A minibinder against the chromosome partitioning protein ParA

The binder covers a patch of bacterial ParA where the edge of a beta strand lies beside a helix and a short loop. The strand offers backbone groups for hydrogen bonding, and the side chains between strand and helix are largely nonpolar.

Target sequence: MPTISLASSKGGAGKSTTAVVLATELAARGATVTLIDADPNQPVVRWSRKAGKPEGVTVIGDVTEETVSEVIDEAAGQTQFVIVDLEGTASVMVAYAMSRSDLVIIPMQGSELDGVEAAKVIGFIRRQEKAYKLSIPYAVLFTKTPFHNG

Starting binder, 64 residues: MVIEIFMPDPNAEKFLKTAKEAIVAAIDDDGNIHVYTKNVTDEELIEEVRRKGQRLLDALRAQE

In silico complex, binder last:
Amino acid sequence: MPTISLASSKGGAGKSTTAVVLATELAARGATVTLIDADPNQPVVRWSRKAGKPEGVTVIGDVTEETVSEVIDEAAGQTQFVIVDLEGTASVMVAYAMSRSDLVIIPMQGSELDGVEAAKVIGFIRRQEKAYKLSIPYAVLFTKTPFHNG
Amino acid sequence: MVIEIFMPDPNAEKFLKTAKEAIVAAIDDDGNIHVYTKNVTDEELIEEVRRKGQRLLDALRAQE
């Protein structure tokens, strides 16, 4: 089943919020989802404890670079979707998670500085593709402001 | 919910088949931003996505 990683060059609530929203939208459509919190600050785990996760969403924390590949593979056998919430671009954990992903989603708001940050993640992805001779598909998700519909 | 994404490859059309409402910025064969839409007619929103896609493309080129 597909594995989707959420990545950004800097930490913040926008990335983890996007991961939670995606998992929740999939679950609302009847899908089963494993949401893996691979951020050292564990924002998704904290969200799941405070807000309660919806039916169909399983949250896994305490992932390390030694375990992340096995955790992803096990989750892909258990649920229809696996979503991995990553922090930063400078760790072996991030590289391993991206290599196991069918898609990397990069959240971005509208400023020029946001574009530079998203481009850093794309640059990291491209370097991983060259280093390991593999394809890492990605998409940049533009996050909305309140004045848009939806 | 309108999904606004940038995709660097031609899978933008396949994504639109699965989305309810979407605006997708992609890089065309000439290396320029092309915008695909599904069930969205808001021209300001579409142009905003084009600008975001162009900013991202410019930033990518500056890294080279």
């Amino acid at each position: 089943m597909p594995t989707i990683s959420l990545a950004s060059s800097k930490g913040g609530a926008g990335k983890s919020t996007t991961a939670v929203v995606l998992a929740t939208e999939l679950a609302a459509r009847g899908a089963t989802v494993t949401l893996i919190d691979a951020d050292p600050n564990q924002p998704v785990v904290r969200w799941s404890r405070k807000a309660g996760k919806p039916e169909g969403v399983t949250v896994i924390g305490d992932v390390t670079e030694e375990t992340v590949s096995e955790v992803i593979d096990e989750a892909a056998g258990q649920t229809q979707f696996v979503i991995v919430d990553l922090e930063g671009t400078a760790s072996v954990m991030v590289a391993y998670a991206m290599s196991r992903s069918d898609l990397v989603i990069i959240p971005m708001q509208g400023s020029e500085l946001d574009g530079v940050e998203a481009a850093k993640v794309i640059g990291f992805i491209r370097r991983q593709e060259k280093a390991y001779k593999l394809s890492i598909p990605y998409a940049v998700l533009f996050t909305k402001t309140p004045f848009h519909n939806g | 919910m309108v999904i606004e994404i940038f995709m660097p490859d031609p899978n933008a059309e396949k994504f639109l088949k699965t989305a309810k409402e979407a605006i997708v910025a992609a890089i065309d064969d000439d290396g320029n931003i092309h915008v695909y839409t599904k069930n969205v007619t808001d021209e300001e929103l579409i142009e905003e996505v084009r600008r975001k896609g162009q900013r991202l493309l410019d930033a990518l080129r500056a890294q080279e």

All structures and binding outcomes here are computed, and none is measured. At the start, the binder's first strand pairs with the target strand, Glu4 bonding backbone to backbone with target Phe142 and Phe6 with target Val140. The binder's second helix lies alongside, presenting Val49, Lys52, Arg55, Leu56, Ala59, Leu60 and Gln63. Each candidate is made from, and compared with, the best design so far, called the baseline.

Glu21 to Asp is evaluated for its effect on binding, and the predicted call is strongly favorable. The replacement shortens an acidic side chain on the binder's second strand, and neither version keeps in contact with ParA. Elsewhere, binder Leu56 gains a contact with target Met108. A small shift in fit may be involved, but the contacts do not explain so large a gain. Asp21 enters the baseline.

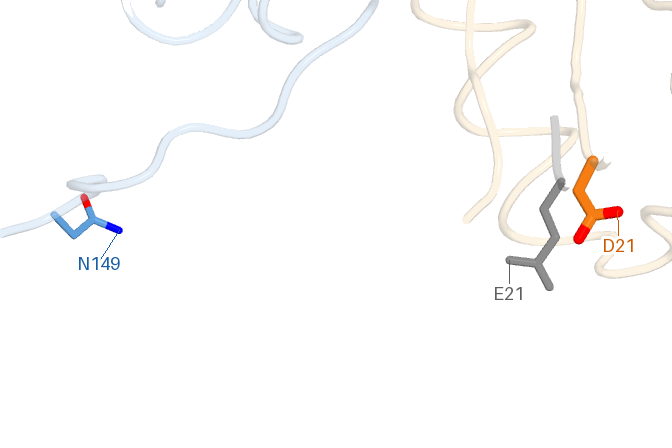
Binder Glu21 to Asp, with the old side chain in gray, the new one in orange and target Asn149 in blue. Each close-up shows one of several predicted models, with close polar atoms joined by dashes; a bond that most other predictions lack is treated as absent in the text.

Looking at Gly53 to Asp with Arg55 to Lys, the computed binding verdict is strongly unfavorable. Both sit on the second helix, where Gly53 grazes target Phe142 and Arg55 hydrogen bonds to the backbone of target Gly110. The candidate cannot be placed reliably on ParA. A carboxylate may fit badly beside the aromatic ring, or lysine may miss the bond that arginine makes, but the effects cannot be separated. Neither replacement is kept.

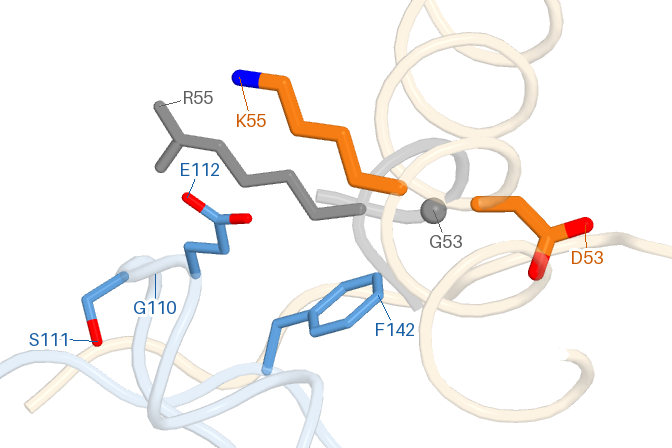
Binder Gly53 to Asp and Arg55 to Lys, laid onto the baseline pose, with target Gly110, Ser111, Glu112 and Phe142.

Against the baseline, Met1 to Val with Phe6 to Arg is predicted to lose heavily on binding. Met1, at the start of the binder, has no lasting contact, whereas Phe6 rests against target Tyr138, Val140 and Phe142. No dependable bound arrangement emerges. Putting a charge into that nonpolar site is the likelier cause, although it is not tested alone. The baseline stands.

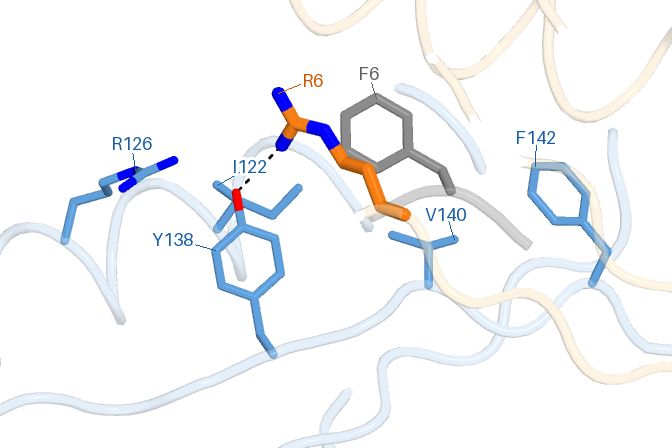
Binder Phe6 to Arg, with target Ile122, Arg126, Tyr138, Val140 and Phe142.

The binder carrying Glu4 to Leu falls far short of the baseline in modelled binding. Leucine keeps both the backbone bond and the packing that this first-strand position makes with target Phe142. The contact between binder Leu56 and target Met108 disappears, but that hardly accounts for the size of the drop. Glu4 stays.

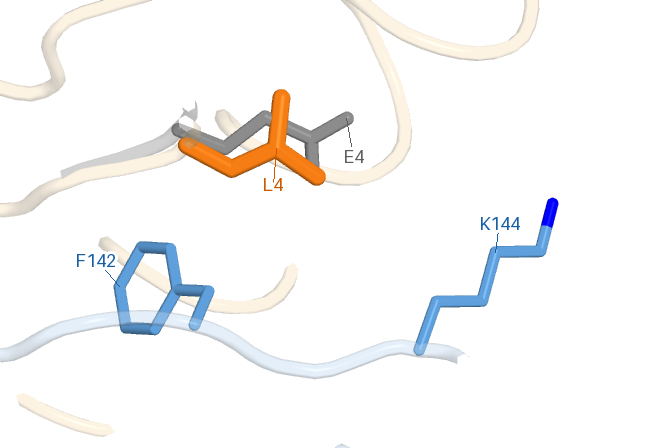
Binder Glu4 to Leu, with target Phe142 and Lys144.

Asn11 to Tyr is assessed for binding, and the prediction is favorable. Asparagine at this position in the first helix makes no sustained contact, while tyrosine reaches target Pro137, just before the target strand. Aromatic rings often stack well on proline, so the gain plausibly comes from extending the interface at its edge. Tyr11 is carried forward.

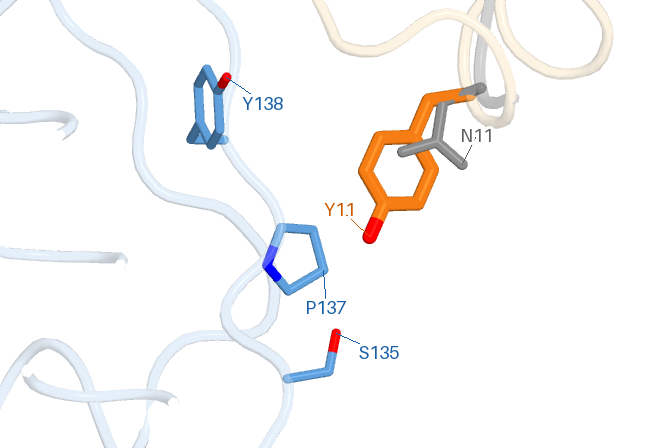
Binder Asn11 to Tyr, with target Ser135, Pro137 and Tyr138.

For Glu4 to Arg, the predicted binding verdict is strongly unfavorable. In this baseline, Glu4 forms a salt bridge with target Lys144. Arginine keeps the strand pairing and adds a hydrogen bond to the backbone of target Phe142, but it brings a positive charge close to that lysine. Trading attraction for repulsion probably explains the loss in this particular arrangement. The baseline keeps Glu4.

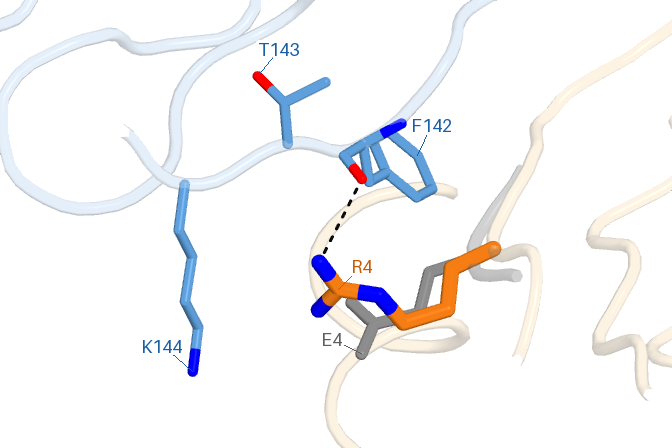
Binder Glu4 to Arg, with target Phe142, Thr143 and Lys144.

Against the baseline, Pro10 to Lys with Lys52 to Arg is expected to win on binding. Position 10, in the first helix, stays clear of ParA either way. On the second helix, Lys52 lies against target Gly110 and Phe142. Arg52 retains the Phe142 contact and hydrogen bonds to the backbone of target Met108, Gln109 and Thr143, as its broad guanidinium group is well shaped to do. Binder Ile5 also gains contact with target Leu141, while binder Arg55 and Ala59 let go of target Gly110 and Val116, respectively. The new bonds are a plausible source of the gain, but neither replacement is tested alone. Both join the baseline.

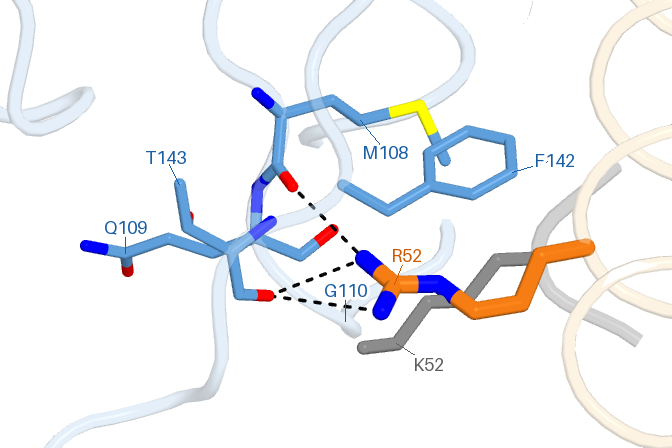
Binder Lys52 to Arg, with target Met108, Gln109, Gly110, Phe142 and Thr143.

The candidate with Phe6 to Tyr and Tyr11 to Ser greatly underperforms the baseline in predicted binding. Its position on the target is uncertain. In the baseline, Phe6 sits among target Ile122, Tyr138, Val140 and Phe142, where an added hydroxyl could be crowded or left without a partner. Serine is also probably too short to reach target Pro137 as Tyr11 does. Either could contribute, and both are dropped.

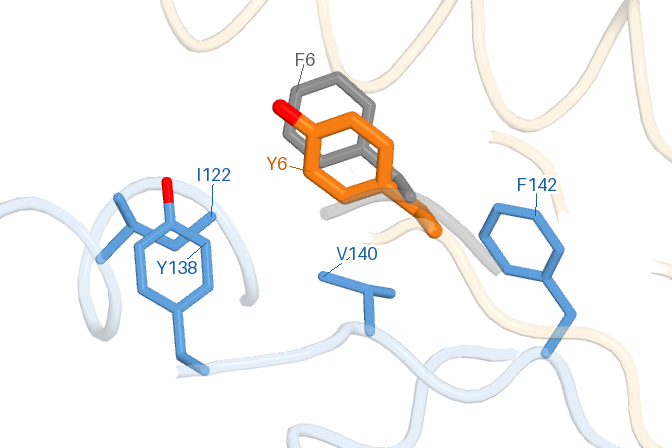
Binder Phe6 to Tyr, with target Ile122, Tyr138, Val140 and Phe142.

Glu64 to Gln is evaluated for binding, and the computed call is neutral. The binder's C-terminal residue has no persistent contact with ParA in either form, so removing its side-chain charge seems to matter little. Glu64 remains.

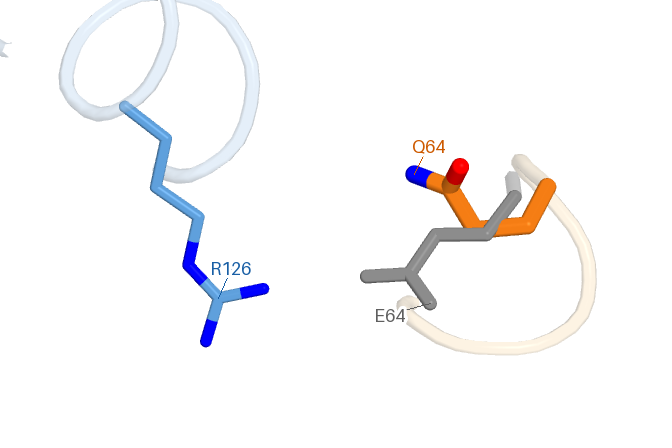
Binder Glu64 to Gln, with target Arg126.

Looking at Leu45 to Gln with Gln63 to Val, the modelled binding verdict is unfavorable. Both are on the second helix, where position 45 is off the interface before and after. Gln63 lies against target Ala119 and hydrogen bonds to the backbone of Ala119 and Lys120. Valine's side chain cannot make those bonds and only brushes Ala119, though binder Leu60 gains contact with target Arg126. The lost bonds may explain the result, but an effect of Gln45 on the binder's fold is not excluded. The baseline is unchanged.

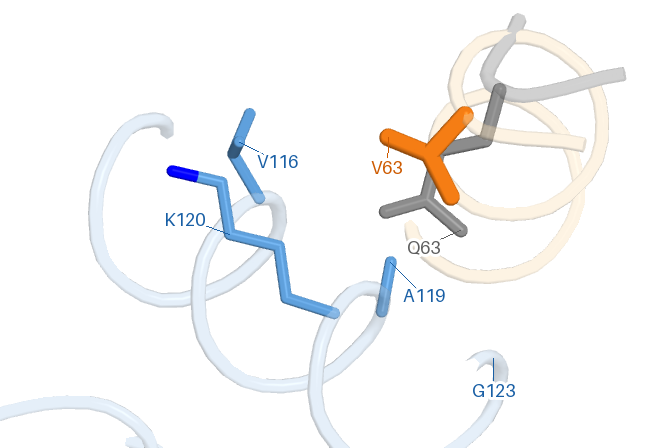
Binder Gln63 to Val, with target Val116, Ala119, Lys120 and Gly123.

Against the present baseline, which includes Lys10 and Arg52, Glu4 to Arg is predicted to tie on binding. Arginine again keeps the strand pairing and adds a bond to the backbone of target Phe142. This time Glu4 has no salt bridge with target Lys144 to lose, and Arg4 shows no close approach to that lysine. The cost of this replacement therefore seems to depend on its surroundings. Glu4 is retained.

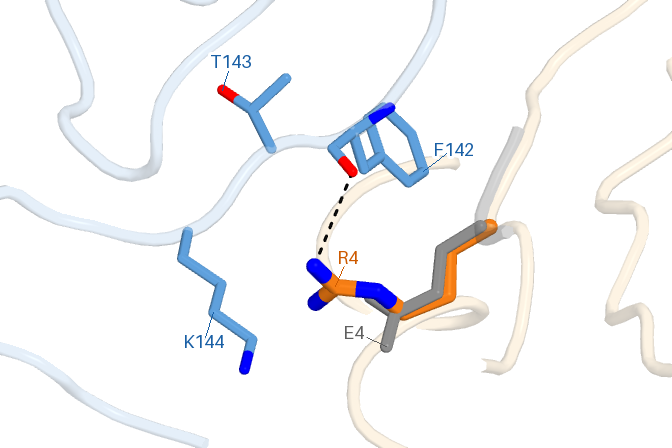
Binder Glu4 to Arg, with target Phe142, Thr143 and Lys144.

The binder carrying Arg52 to Ile and Gln63 to Leu falls far below the baseline in computed binding. No convincing complex is found. In the baseline, Arg52 bonds to the backbone of the target loops and Gln63 to that of the target helix. Nonpolar side chains can do neither, so the second helix plausibly loses both anchors at once. The share of each is unknown, and neither replacement is kept.

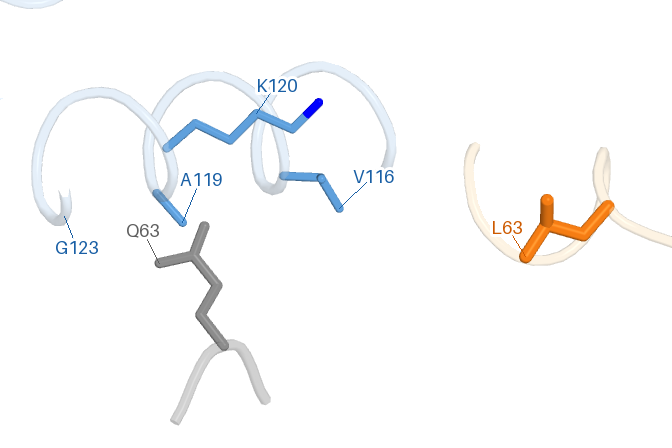
Binder Gln63 to Leu, laid onto the baseline pose, with target Val116, Ala119, Lys120 and Gly123.

Gln63 to Phe is assessed for its effect on binding, and the predicted call is unfavorable. The ring leans on target Lys120, but the hydrogen bonds to the target helix and the contact with its Ala119 are gone. As a lone replacement, this is the clearest sign that position 63 benefits more from a polar amide than from nonpolar bulk. Gln63 stays.

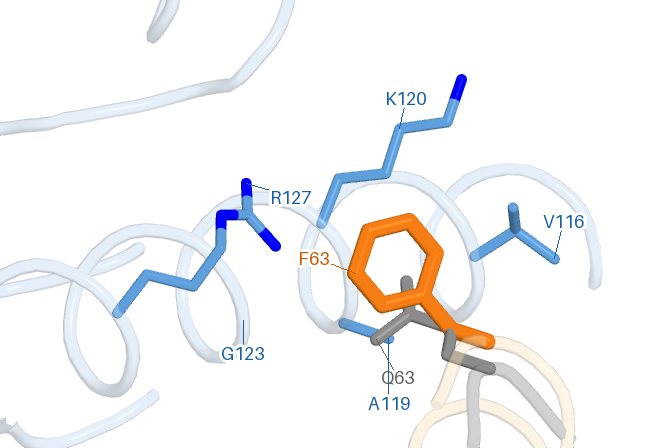
Binder Gln63 to Phe, with target Val116, Ala119, Lys120, Gly123 and Arg127.

For Ile27 to Glu, the computed binding verdict is neutral. On the second strand, isoleucine only skims target Tyr138, while glutamate forms a salt bridge with target Arg126. Such a pair at the rim of an interface may gain little, because both charges are already well served by water. The baseline keeps Ile27.

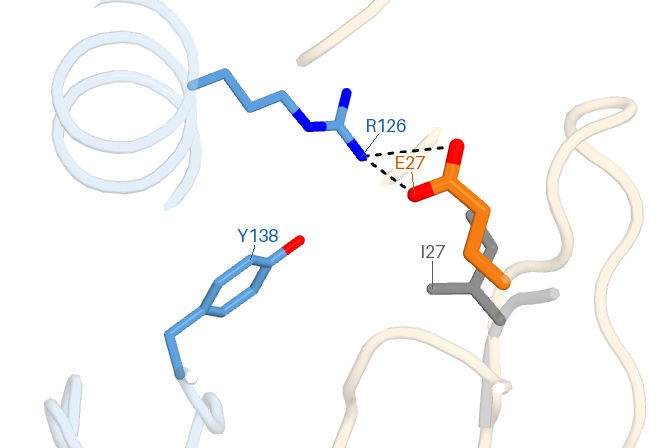
Binder Ile27 to Glu, with target Arg126 and Tyr138.

Against the baseline, Leu56 to Pro is expected to lose on binding. Leucine reaches from the second helix to target Ala118, Ala119, Ile122 and Val140, whereas proline meets only target Met108. Binder Ala59 regains target Val116, but binder Phe6 loses target Tyr138, and binder Gln63 loses its bond and packing with target Ala119. Proline lacks the backbone NH that a helix needs, so a distortion may be spreading to other contacts. Leu56 remains.

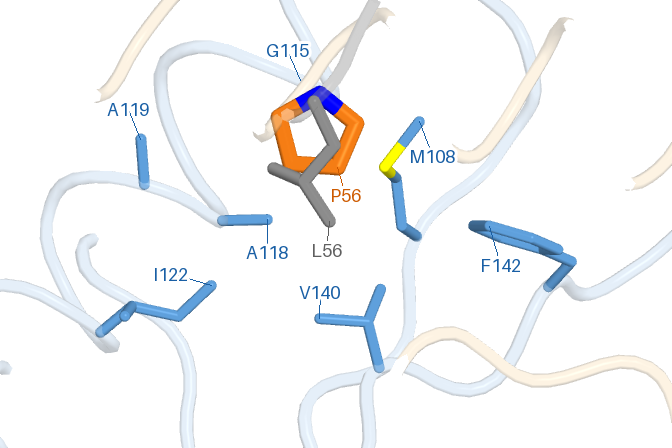
Binder Leu56 to Pro, with target Met108, Ala118, Ala119, Ile122 and Val140.

The candidate with Leu56 to Val roughly matches the baseline in predicted binding. Like proline, valine trades leucine's contacts for target Met108, and binder Ala59 picks up target Val116. Here, however, binder Phe6 and Gln63 keep their contacts. This suggests that proline's cost comes more from disturbing the helix and other contacts than from its smaller size. Valine brings no gain and is not adopted.

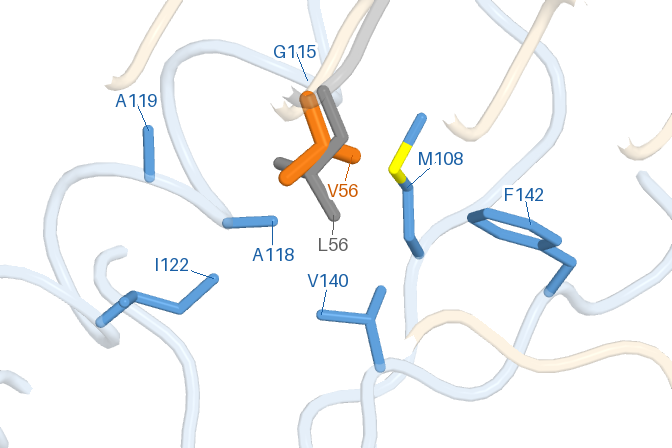
Binder Leu56 to Val, with target Met108, Ala118, Ala119, Ile122 and Val140.

Ile3 to Arg with Pro8 to Phe is evaluated for binding, and the modelled call is strongly unfavorable. Both lie on the first strand, where Ile3 has a glancing contact with target Leu141 and Pro8 rests on target Tyr138. The candidate has no reliable placement, so its contacts offer no explanation. The new charge or the bulky ring might unsettle the pairing strand. Both replacements are discarded.

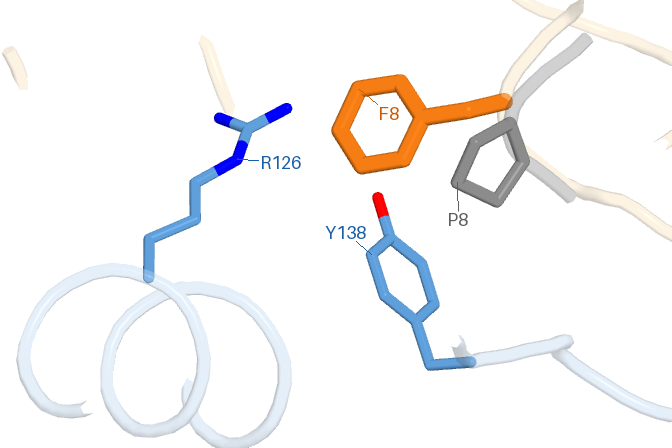
Binder Pro8 to Phe, with target Arg126 and Tyr138.

The best design overall carries Pro10 to Lys, Asn11 to Tyr, Glu21 to Asp and Lys52 to Arg. It is predicted to bind far better than the starting binder, and its interface is modelled with confidence.

Final sequence: MVIEIFMPDKYAEKFLKTAKDAIVAAIDDDGNIHVYTKNVTDEELIEEVRRRGQRLLDALRAQE

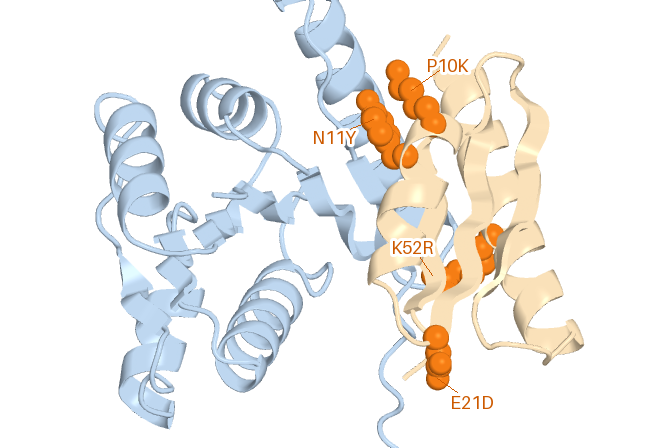
The final complex, with ParA in pale blue, the binder in pale orange and the side chains that differ from the start as orange spheres.

On this surface of ParA, the predictions favor a binder strand that pairs with the backbone of target Val140 and Phe142. Binder Phe6 fills the nonpolar site beside it, with Ile5, Met7 and Pro8 adding nonpolar contacts along the target strand, and an aromatic ring at binder position 11 extends the interface to target Pro137. Glutamate is the safest choice at binder position 4, where leucine fares far worse and arginine ranges from neutral to far worse depending on the baseline. Binder Asp21 is also favored, for reasons the contacts leave open.

On the binder's second helix, the predictions favor a nonpolar face of Val49, Leu56 and Leu60, with valine tolerated at 56, together with side chains that hydrogen bond to the target backbone: glutamine at 63 and arginine at 52, the latter gained only alongside Lys10. They argue against proline at 56 and nonpolar residues at 63. Candidates with a charged or more polar residue at 6, aspartate at 53, isoleucine at 52, or arginine at 3 with phenylalanine at 8 all lose a reliable fit, though each involves paired replacements. Changing charge at the binder's periphery, at 27 or 64, makes little predicted difference.